# Substitutions in a nanobody designed against ribosomal protein uL22

The starting design is a nanobody modelled with all three binding loops (CDRs) against helices and an adjoining loop of uL22, a protein of the bacterial large ribosomal subunit.

Target sequence: MSEKVRALHKNSNISPQKAGLMADAIRGLNVDRAIAVLALSPTKSARLYEKVLKSAIANAEQNHGLDVDALFVSEAKADAGMTLKRFRPKGMGRMRKRFHRHSHLTVSVSERG

Starting nanobody: QVQLQESGGGLVQPGGSLRLSCAASGFLFMLRAMNWVRQAPGEGREWVSSITAILGTTYYADSVKGRFTIARDNVKNTLYLLMDSLKSDDTAVYYCARGTPRSGFNIELYKSWGQGTQVTVSS

Predicted starting complex, target first:
């Protein structure tokens, strides 16, 4: 039974749809491969998930004593977080709504086998 | 083709200082805990110091606390041991080794070893 070590970054400034695509790309990969995928990806999602993944690895190593050679991404997901409404003058008495969607980013790592 | 190569050893007077280096290749160094182990003539191997990968937390054997400093440079893939206030008891071949925090000072579980560098402390 593999121990699951989770890291969570609440209300990251990224939409759940964009974050979800990155989560899909790293789910199931060995941590070495996942880090490589994130490092090569030029997106904001990749930078955010890189931080979350490194936190999960550090926790697994430091607090749980897990073998990094055996770690894989056992969970990666993005859940909807808060949404900020912003209003900007548009001229002619109009106000434009802007939505700043945020996501809760989760990465868990586990030892294989 | 994991490779670990130590350097920086030599002859030094008691109270002197040395810096050991270990060049690493063939694995993702920044995600791996690294260790220094030494072997004095006629003795078994003795764990000296460890450093974790991401947080850089350091651990030291009681015999070297306050005198030795372990450090890593994840850009250069290099592990260091800064040795101050050297004593004759520190004379040994020093090895760098790749292991995990679970293995700690249980060196039988380390996965990769360098070839070692000789440190000699004599008057």
């Amino acid at each position: 039974m593999s121990e699951k070590v989770r890291a969570l970054h609440k209300n990251s400034n990224i939409s759940p749809q964009k974050a979800g695509l990155m989560a899909d790309a790293i789910r199931g990969l060995n941590v070495d491969r996942a880090i490589a995928v994130l490092a090569l990806s030029p997106t904001k999602s990749a930078r955010l998930y890189e931080k979350v993944l490194k936190s999960a690895i550090a926790n697994a190593e430091q607090n749980h004593g897990l073998d990094v050679d055996a770690l894989f991404v056992s969970e990666a997901k993005a859940d909807a977080g808060m949404t900020l409404k912003r209003f900007r003058p548009k001229g002619m008495g109009r106000m434009r709504k802007r939505f700043h969607r945020h996501s809760h980013l989760t990465v868990s790592v586990s030892e294989r086998g | 083709q994991v490779q670990l190569q130590e350097s920086g050893g030599g002859l030094v007077q008691p109270g002197g200082s040395l810096r050991l280096s270990c060049a690493a290749s063939g694995f993702l160094f920044m995600l791996r805990a690294m260790n220094w182990v030494r072997q004095a003539p006629g003795e078994g191997r003795e764990w000296v110091s460890s450093i974790t990968a991401i947080l850089g937390t350091t651990y030291y054997a009681d015999s070297v606390k306050g005198r030795f400093t372990i450090a890593r440079d994840n850009v250069k893939n290099t592990l260091y041991l800064l040795m101050d206030s050297l004593k004759s008891d520190d004379t040994a071949v020093y090895y760098c080794a790749r292991g995990t925090p679970r293995s700690g000072f249980n060196i039988e579980l380390y996965k990769s070893w360098g070839q070692g560098t000789q440190v000699t402390v004599s008057s």

All structures and binding changes here are computed, not measured in the lab. Numbering is sequential along each chain, not by an antibody scheme, and residues belong to the nanobody unless marked as the target's.

In CDR1, Leu28 and Leu31 rest against target Asp32, while Arg32 forms salt bridges with target Asp32 and Asp69. In CDR2, Ile54 and Leu55 lie on the helix around target Ala58. In CDR3, Pro101 and Arg102 meet target Glu61 and Gly65, respectively, while Arg98 and Lys111 pair with target Asp69.

## Trial 1: leucine 31 to proline, arginine 98 to glycine, lysine 111 to glutamate

Leu31 touches target Val31 and Asp32; Arg98 and Lys111 pair with target Asp69, and Lys111 also with target Asp67. The prediction is that these substitutions greatly reduce binding. No reliable pose emerges, possibly because an acid now faces an acidic patch.

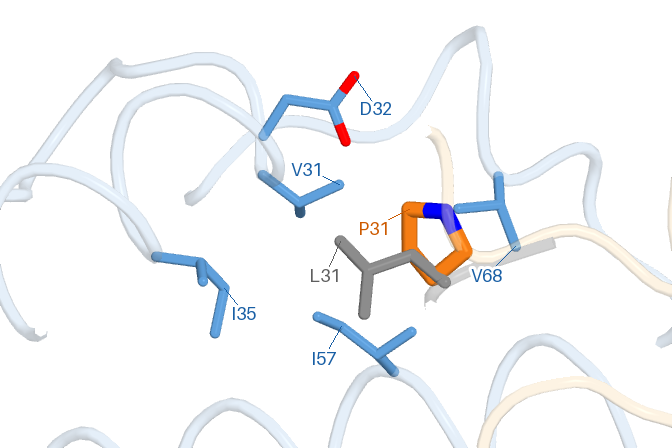
Leucine 31 to proline, overlaid on the earlier pose near target Val31 and Asp32, with the old side chain gray, the new orange and target residues blue. In every panel, a dashed line is a polar contact in that particular model; a bond that most other predictions lack is treated as absent in the text.

## Trial 2: arginine 32 to tyrosine, alanine 53 to proline

Arg32 bridges target Asp32 and Asp69, and Ala53 grazes target Glu61. Predicted binding strength shrinks sharply. The nanobody's placement becomes uncertain; tyrosine cannot form salt bridges, and proline may distort CDR2.

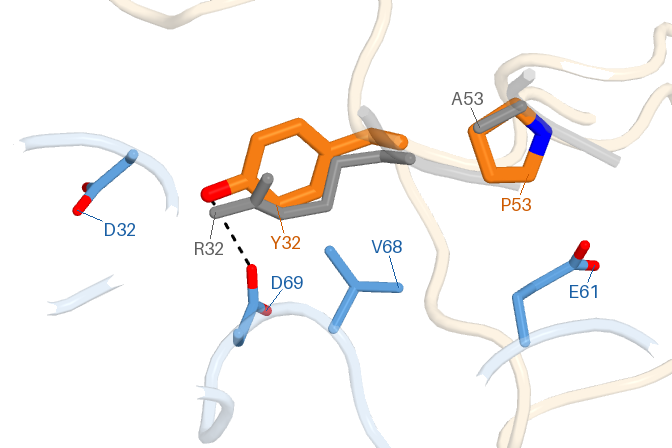
Arginine 32 to tyrosine and alanine 53 to proline, near target Asp32, Glu61 and Asp69.

## Trial 3: methionine 30 to arginine, leucine 31 to isoleucine, leucine 55 to glutamine

Met30 brushes target Ile35 and Lys54, Leu31 meets target Val31, and Leu55 covers target Ala58. Computed affinity declines steeply, leaving no dependable pose. Arginine may repel target Lys54, while the other substitutions may loosen nonpolar packing.

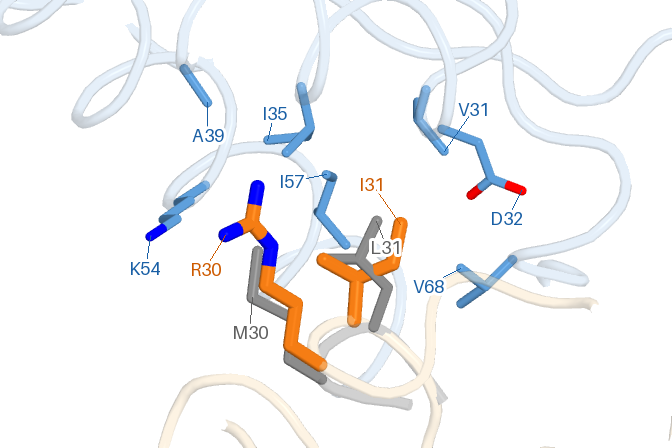
Methionine 30 to arginine and leucine 31 to isoleucine, near target Val31, Ile35 and Lys54.

## Trial 4: leucine 28 to tyrosine, arginine 98 to histidine

Leu28 leans on target Asp32, and Arg98 pairs with target Asp69. I'd call this a predicted loser for binding. Its contacts are unresolved, but histidine, shorter and mostly neutral, probably cannot keep the salt bridge.

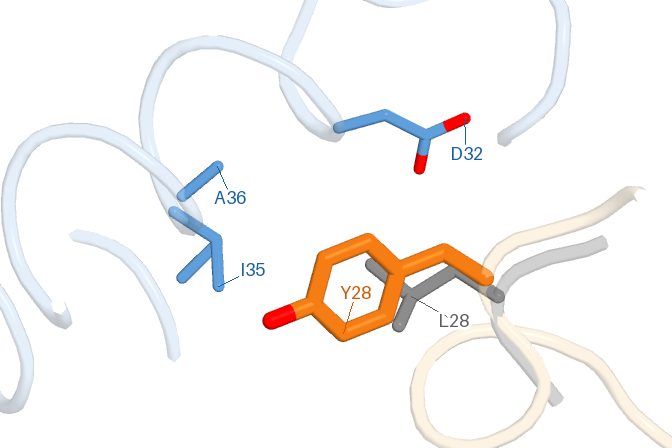
Leucine 28 to tyrosine, near target Asp32, Ile35 and Ala36.

## Trial 5: leucine 31 to tryptophan, threonine 100 to aspartate, arginine 102 to tyrosine

Leu31 sits against target Val31, Thr100 skims target Asp67, and Arg102 rests on target Gly65. Together, the substitutions greatly reduce predicted binding. No convincing complex forms; tryptophan may be too bulky, and aspartate may repel target Asp67.

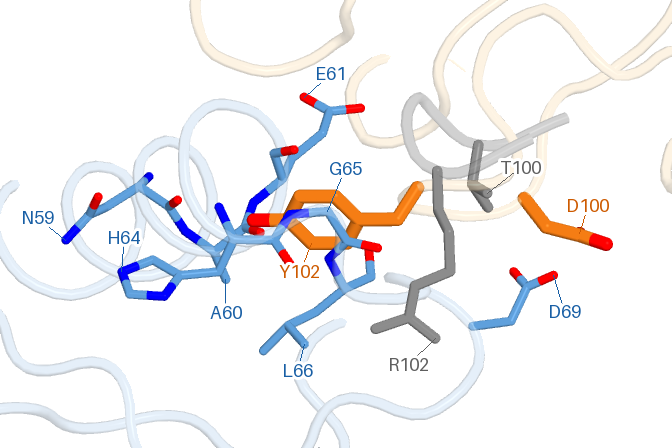
Threonine 100 to aspartate and arginine 102 to tyrosine, overlaid on the earlier pose near target Glu61 and Gly65.

## Trial 6: alanine 33 to tyrosine, proline 101 to lysine

Pro101 lies against target Glu61, which Ala33 only just reaches. Modelled binding strength shrinks drastically, and the pose is uncertain. Tyrosine may crowd the interface, outweighing any attraction between lysine and target Glu61.

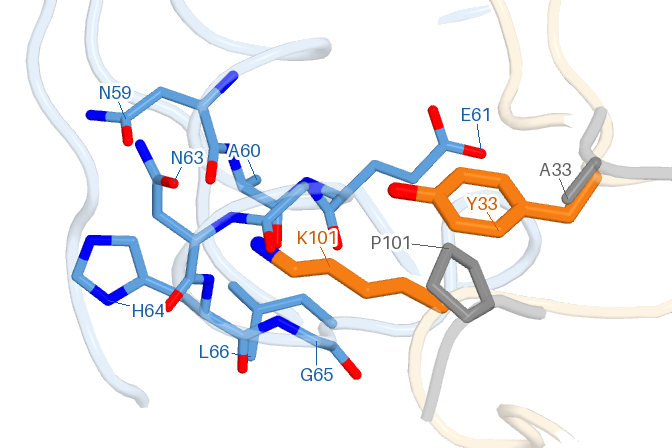
Alanine 33 to tyrosine and proline 101 to lysine, overlaid on the earlier pose near target Glu61 and Gln62.

## Trial 7: proline 101 to leucine, glycine 104 to methionine

Pro101 touches target Glu61, while Gly104 has no lasting target contact. Predicted affinity improves, and both substitutions carry forward into the best design so far.

Leu101 keeps the contact with target Glu61 and extends to target Gln62; Met104 still finds no steady partner. Leucine plausibly suits the nonpolar stems of those polar side chains, although an effect of methionine on the loop cannot be excluded.

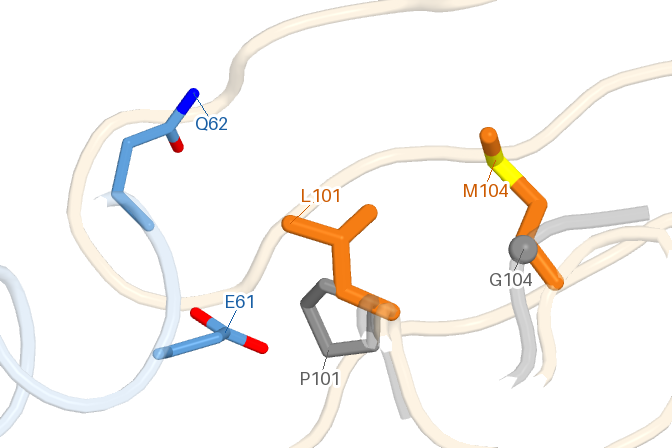
Proline 101 to leucine and glycine 104 to methionine, with target Glu61 and Gln62.

## Trial 8: leucine 28 to arginine, arginine 32 to asparagine, leucine 101 to aspartate

Leu28 now touches target Asp32 and Ile35, Arg32 holds its salt bridges, and Leu101 covers target Glu61 and Gln62. Against the best design so far, I'd call this a heavy loser for predicted binding. No trustworthy pose remains, perhaps because asparagine drops the bridges and aspartate repels target Glu61.

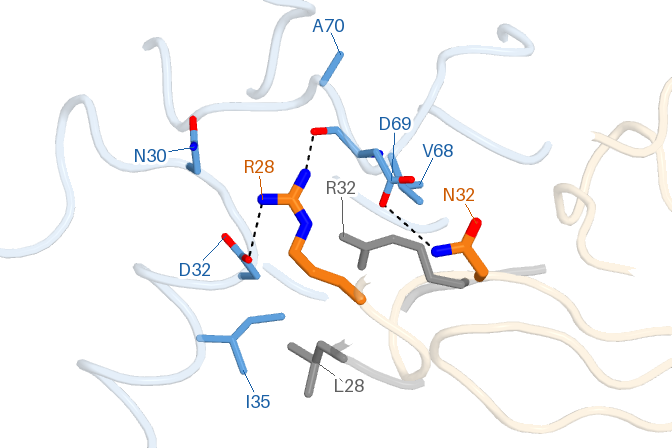
Leucine 28 to arginine and arginine 32 to asparagine, near target Asp32, Ile35 and Asp69.

## Trial 9: arginine 32 to histidine, alanine 33 to histidine, leucine 101 to arginine

Arg32 links target Asp32 and Asp69; Ala33 and Leu101 border target Glu61. The predicted call is much weaker binding. Contacts cannot be assigned, but a new arginine elsewhere apparently does not compensate for losing Arg32.

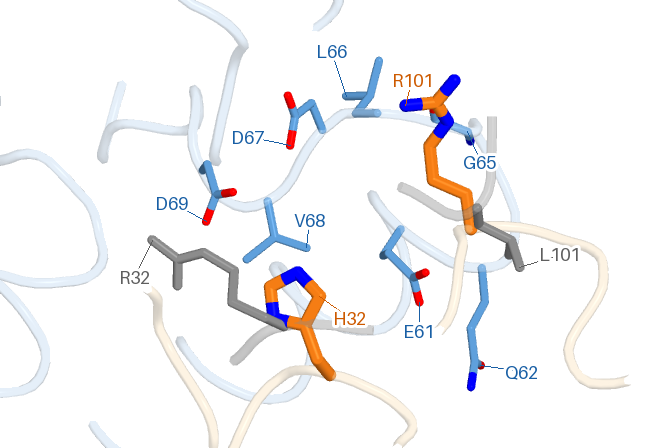
Arginine 32 to histidine and leucine 101 to arginine, near target Glu61, Gln62 and Asp69.

## Trial 10: alanine 53 to valine, isoleucine 54 to proline, leucine 55 to histidine

Ala53 grazes target Glu61, Ile54 nestles among target Lys54, Ile57 and Ala58, and Leu55 covers target Ala58 and Gln62. Expected binding strength shrinks severely, with no clear placement. CDR2 probably loses its nonpolar fit to the helix.

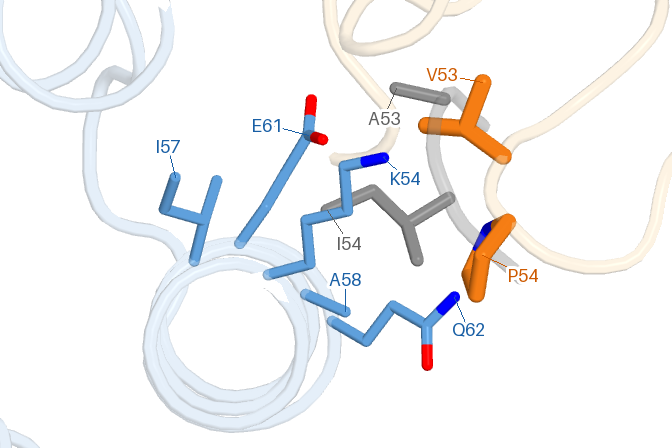
Alanine 53 to valine and isoleucine 54 to proline, near target Lys54, Ile57 and Ala58.

## Trial 11: threonine 52 to serine, threonine 57 to asparagine, lysine 111 to histidine

Both threonines lightly touch target Gln62, and Lys111 bridges target Asp67 and Asp69. Computed affinity declines.

Ser52 remains a marginal contact, Asn57 hydrogen-bonds to target Gln62, and His111 hydrogen-bonds to target Asp69. These bonds seem a poor exchange for lysine's charge pairing with the acidic patch.

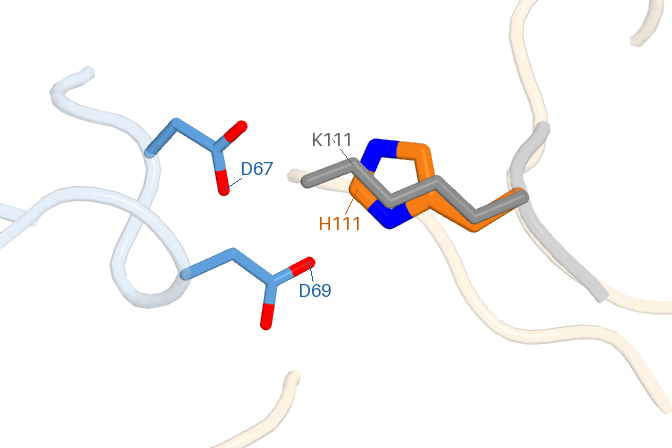
Lysine 111 to histidine, near target Asp67 and Asp69.

## Trial 12: methionine 30 to glutamate, leucine 55 to aspartate

Met30 skims target Ile35 and Lys54, while Leu55 rests on target Ala58 and Gln62. I'd call this pair a loser for modelled binding.

Glu30 gains a salt bridge to target Lys54, Asp55 hydrogen-bonds to target Gln62, and the Ala33 backbone hydrogen-bonds to target Glu61. Losing leucine's packing and stripping water from the new charges may cost more than these contacts return.

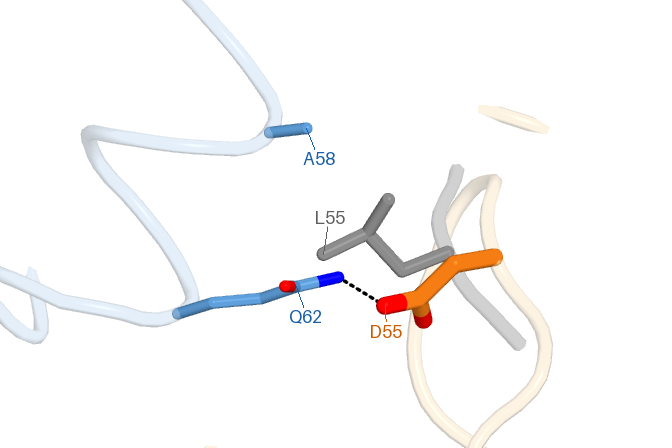
Leucine 55 to aspartate, near target Ala58 and Gln62.

## Trial 13: arginine 32 to tyrosine, tyrosine 59 to tryptophan

Arg32 pairs with target Asp32 and Asp69, and Tyr59 hydrogen-bonds to target Gln62. The change is predicted to reduce binding sharply. The pose is unreliable, plausibly because both the charge and the position 59 hydroxyl disappear.

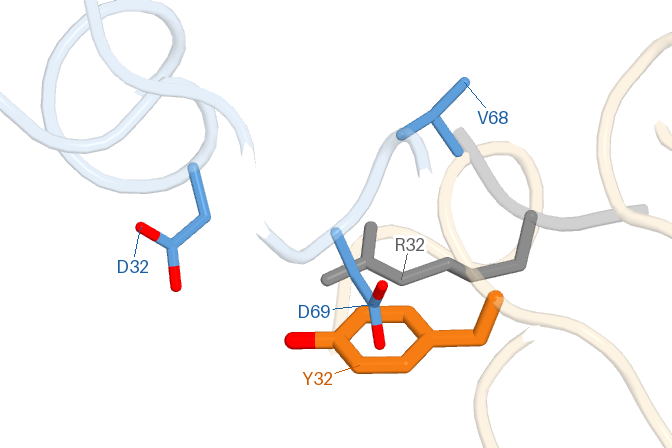
Arginine 32 to tyrosine, near target Asp32, Val68 and Asp69.

## Trial 14: leucine 28 to aspartate, alanine 53 to arginine, arginine 98 to histidine

Leu28 contacts target Asp32 and Ile35, Ala53 brushes target Glu61, and Arg98 pairs with target Asp69. Predicted binding strength shrinks greatly, without a credible pose. Repulsion at 28, crowding at 53 and lost charge at 98 could each contribute.

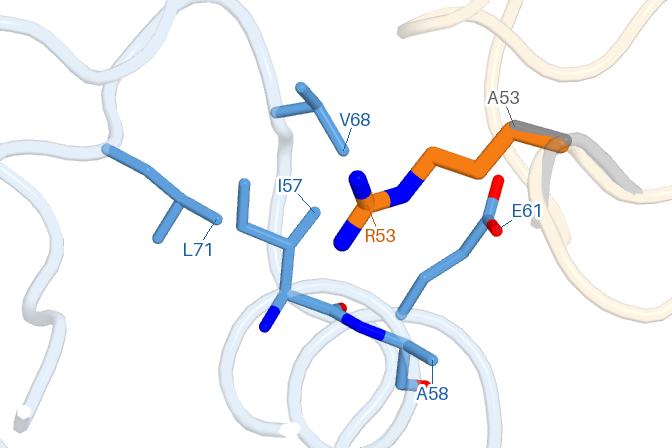
Alanine 53 to arginine, overlaid on the earlier pose near target Ile57, Glu61 and Val68.

## Trial 15: arginine 32 to histidine, arginine 102 to isoleucine

Arg32 bridges target Asp32 and Asp69; Arg102 hydrogen-bonds to the backbone of target Gly65 and pairs with target Glu111. Modelled affinity declines steeply. New contacts are uncertain, but neither replacement seems able to reproduce those polar interactions.

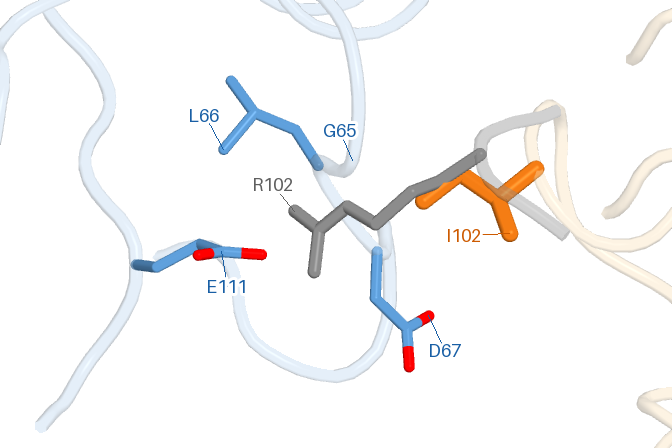
Arginine 102 to isoleucine, near target Gly65 and Glu111.

## Trial 16: alanine 53 to proline, leucine 101 to tyrosine

Ala53 just reaches target Glu61, and Leu101 lies across target Glu61 and Gln62. I'd call this a predicted loser by a wide margin. Its placement is unresolved; proline may strain CDR2, and tyrosine may fit poorly in leucine's place.

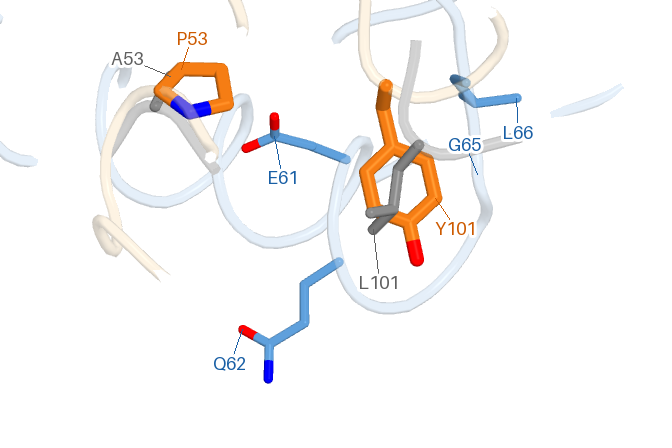
Alanine 53 to proline and leucine 101 to tyrosine, near target Glu61 and Gln62.

## Trial 17: methionine 30 to glutamate, arginine 32 to tyrosine, leucine 101 to glycine

Met30 grazes target Lys54, Arg32 links target Asp32 and Asp69, and Leu101 covers target Glu61 and Gln62. The prediction is greatly reduced binding. No dependable complex emerges, probably because salt bridges and packing are removed together.

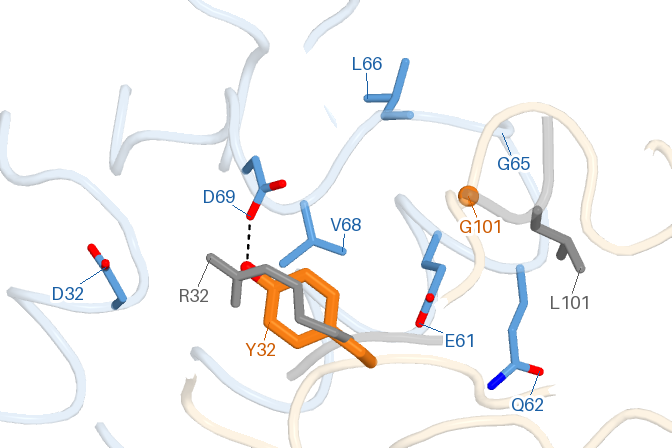
Arginine 32 to tyrosine and leucine 101 to glycine, near target Asp32, Glu61 and Asp69.

## Trial 18: leucine 28 to glycine, alanine 33 to valine, arginine 102 to glutamine

Leu28 rests on target Asp32 and Ile35, Ala33 brushes target Glu61, and Arg102 engages target Gly65 and Glu111. Predicted binding strength grows, and all three substitutions are kept.

Gly28 only skims target Asp32, against which Leu31 regains its packing, and Val33 still lightly touches target Glu61. Gln102 gives up the salt bridge, stays against target Gly65 and hydrogen-bonds to the backbone of target Glu61. That bond or a resettled CDR1 may explain the gain, but no substitution is tested alone.

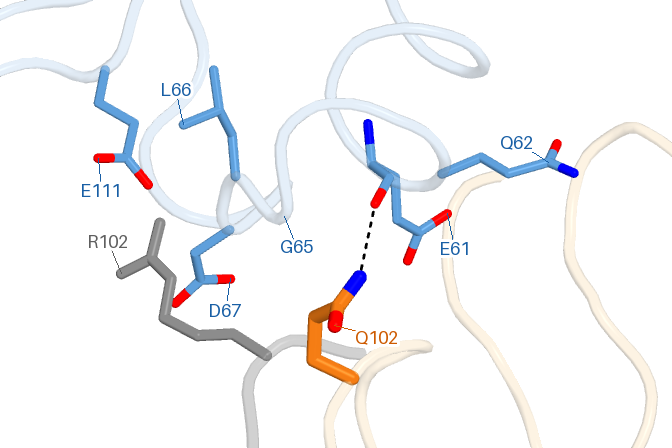
Arginine 102 to glutamine, near target Glu61, Gly65 and Glu111.

## What this target wants from a binder

The best design overall comes from trial 18 and is predicted to bind far better than the start, with moderate confidence in its interface. It carries Gly28, Val33, Leu101, Gln102 and Met104.

Final nanobody: QVQLQESGGGLVQPGGSLRLSCAASGFGFMLRVMNWVRQAPGEGREWVSSITAILGTTYYADSVKGRFTIARDNVKNTLYLLMDSLKSDDTAVYYCARGTLQSMFNIELYKSWGQGTQVTVSS

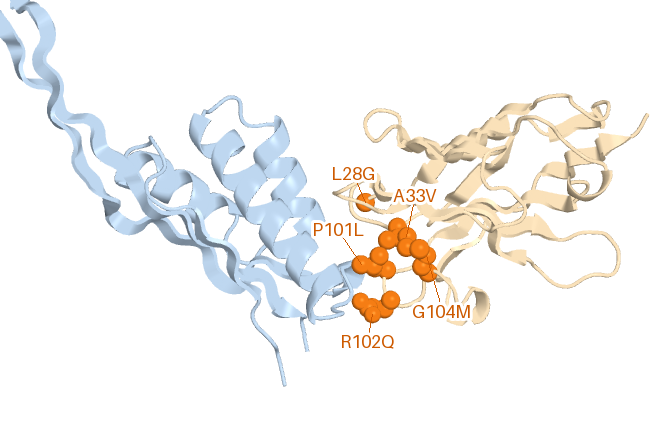
The final complex, with the target pale blue, the nanobody pale orange and side chains that differ from the start as orange spheres.

The predictions favor long, positive side chains facing the target's aspartates: Arg32 with target Asp32 and Asp69, Arg98 with target Asp69, and Lys111 with target Asp67 and Asp69. They also favor aliphatic packing on the helices: Leu31 against target Val31, Asp32 and Ile57; Ile54 against target Lys54, Ile57 and Ala58; and Leu101 against target Glu61 and Gln62. Gln102 and the Leu101 backbone add hydrogen bonds to target Glu61, so a neutral polar residue appears sufficient at 102.

The predictions disfavor variants that remove the charge at 32, 98 or 111, put proline at 31, 53 or 54, place large side chains at 33 or 53, or make position 55 polar, even when new hydrogen bonds appear. Because every trial combines substitutions, each preference is an inference from grouped changes.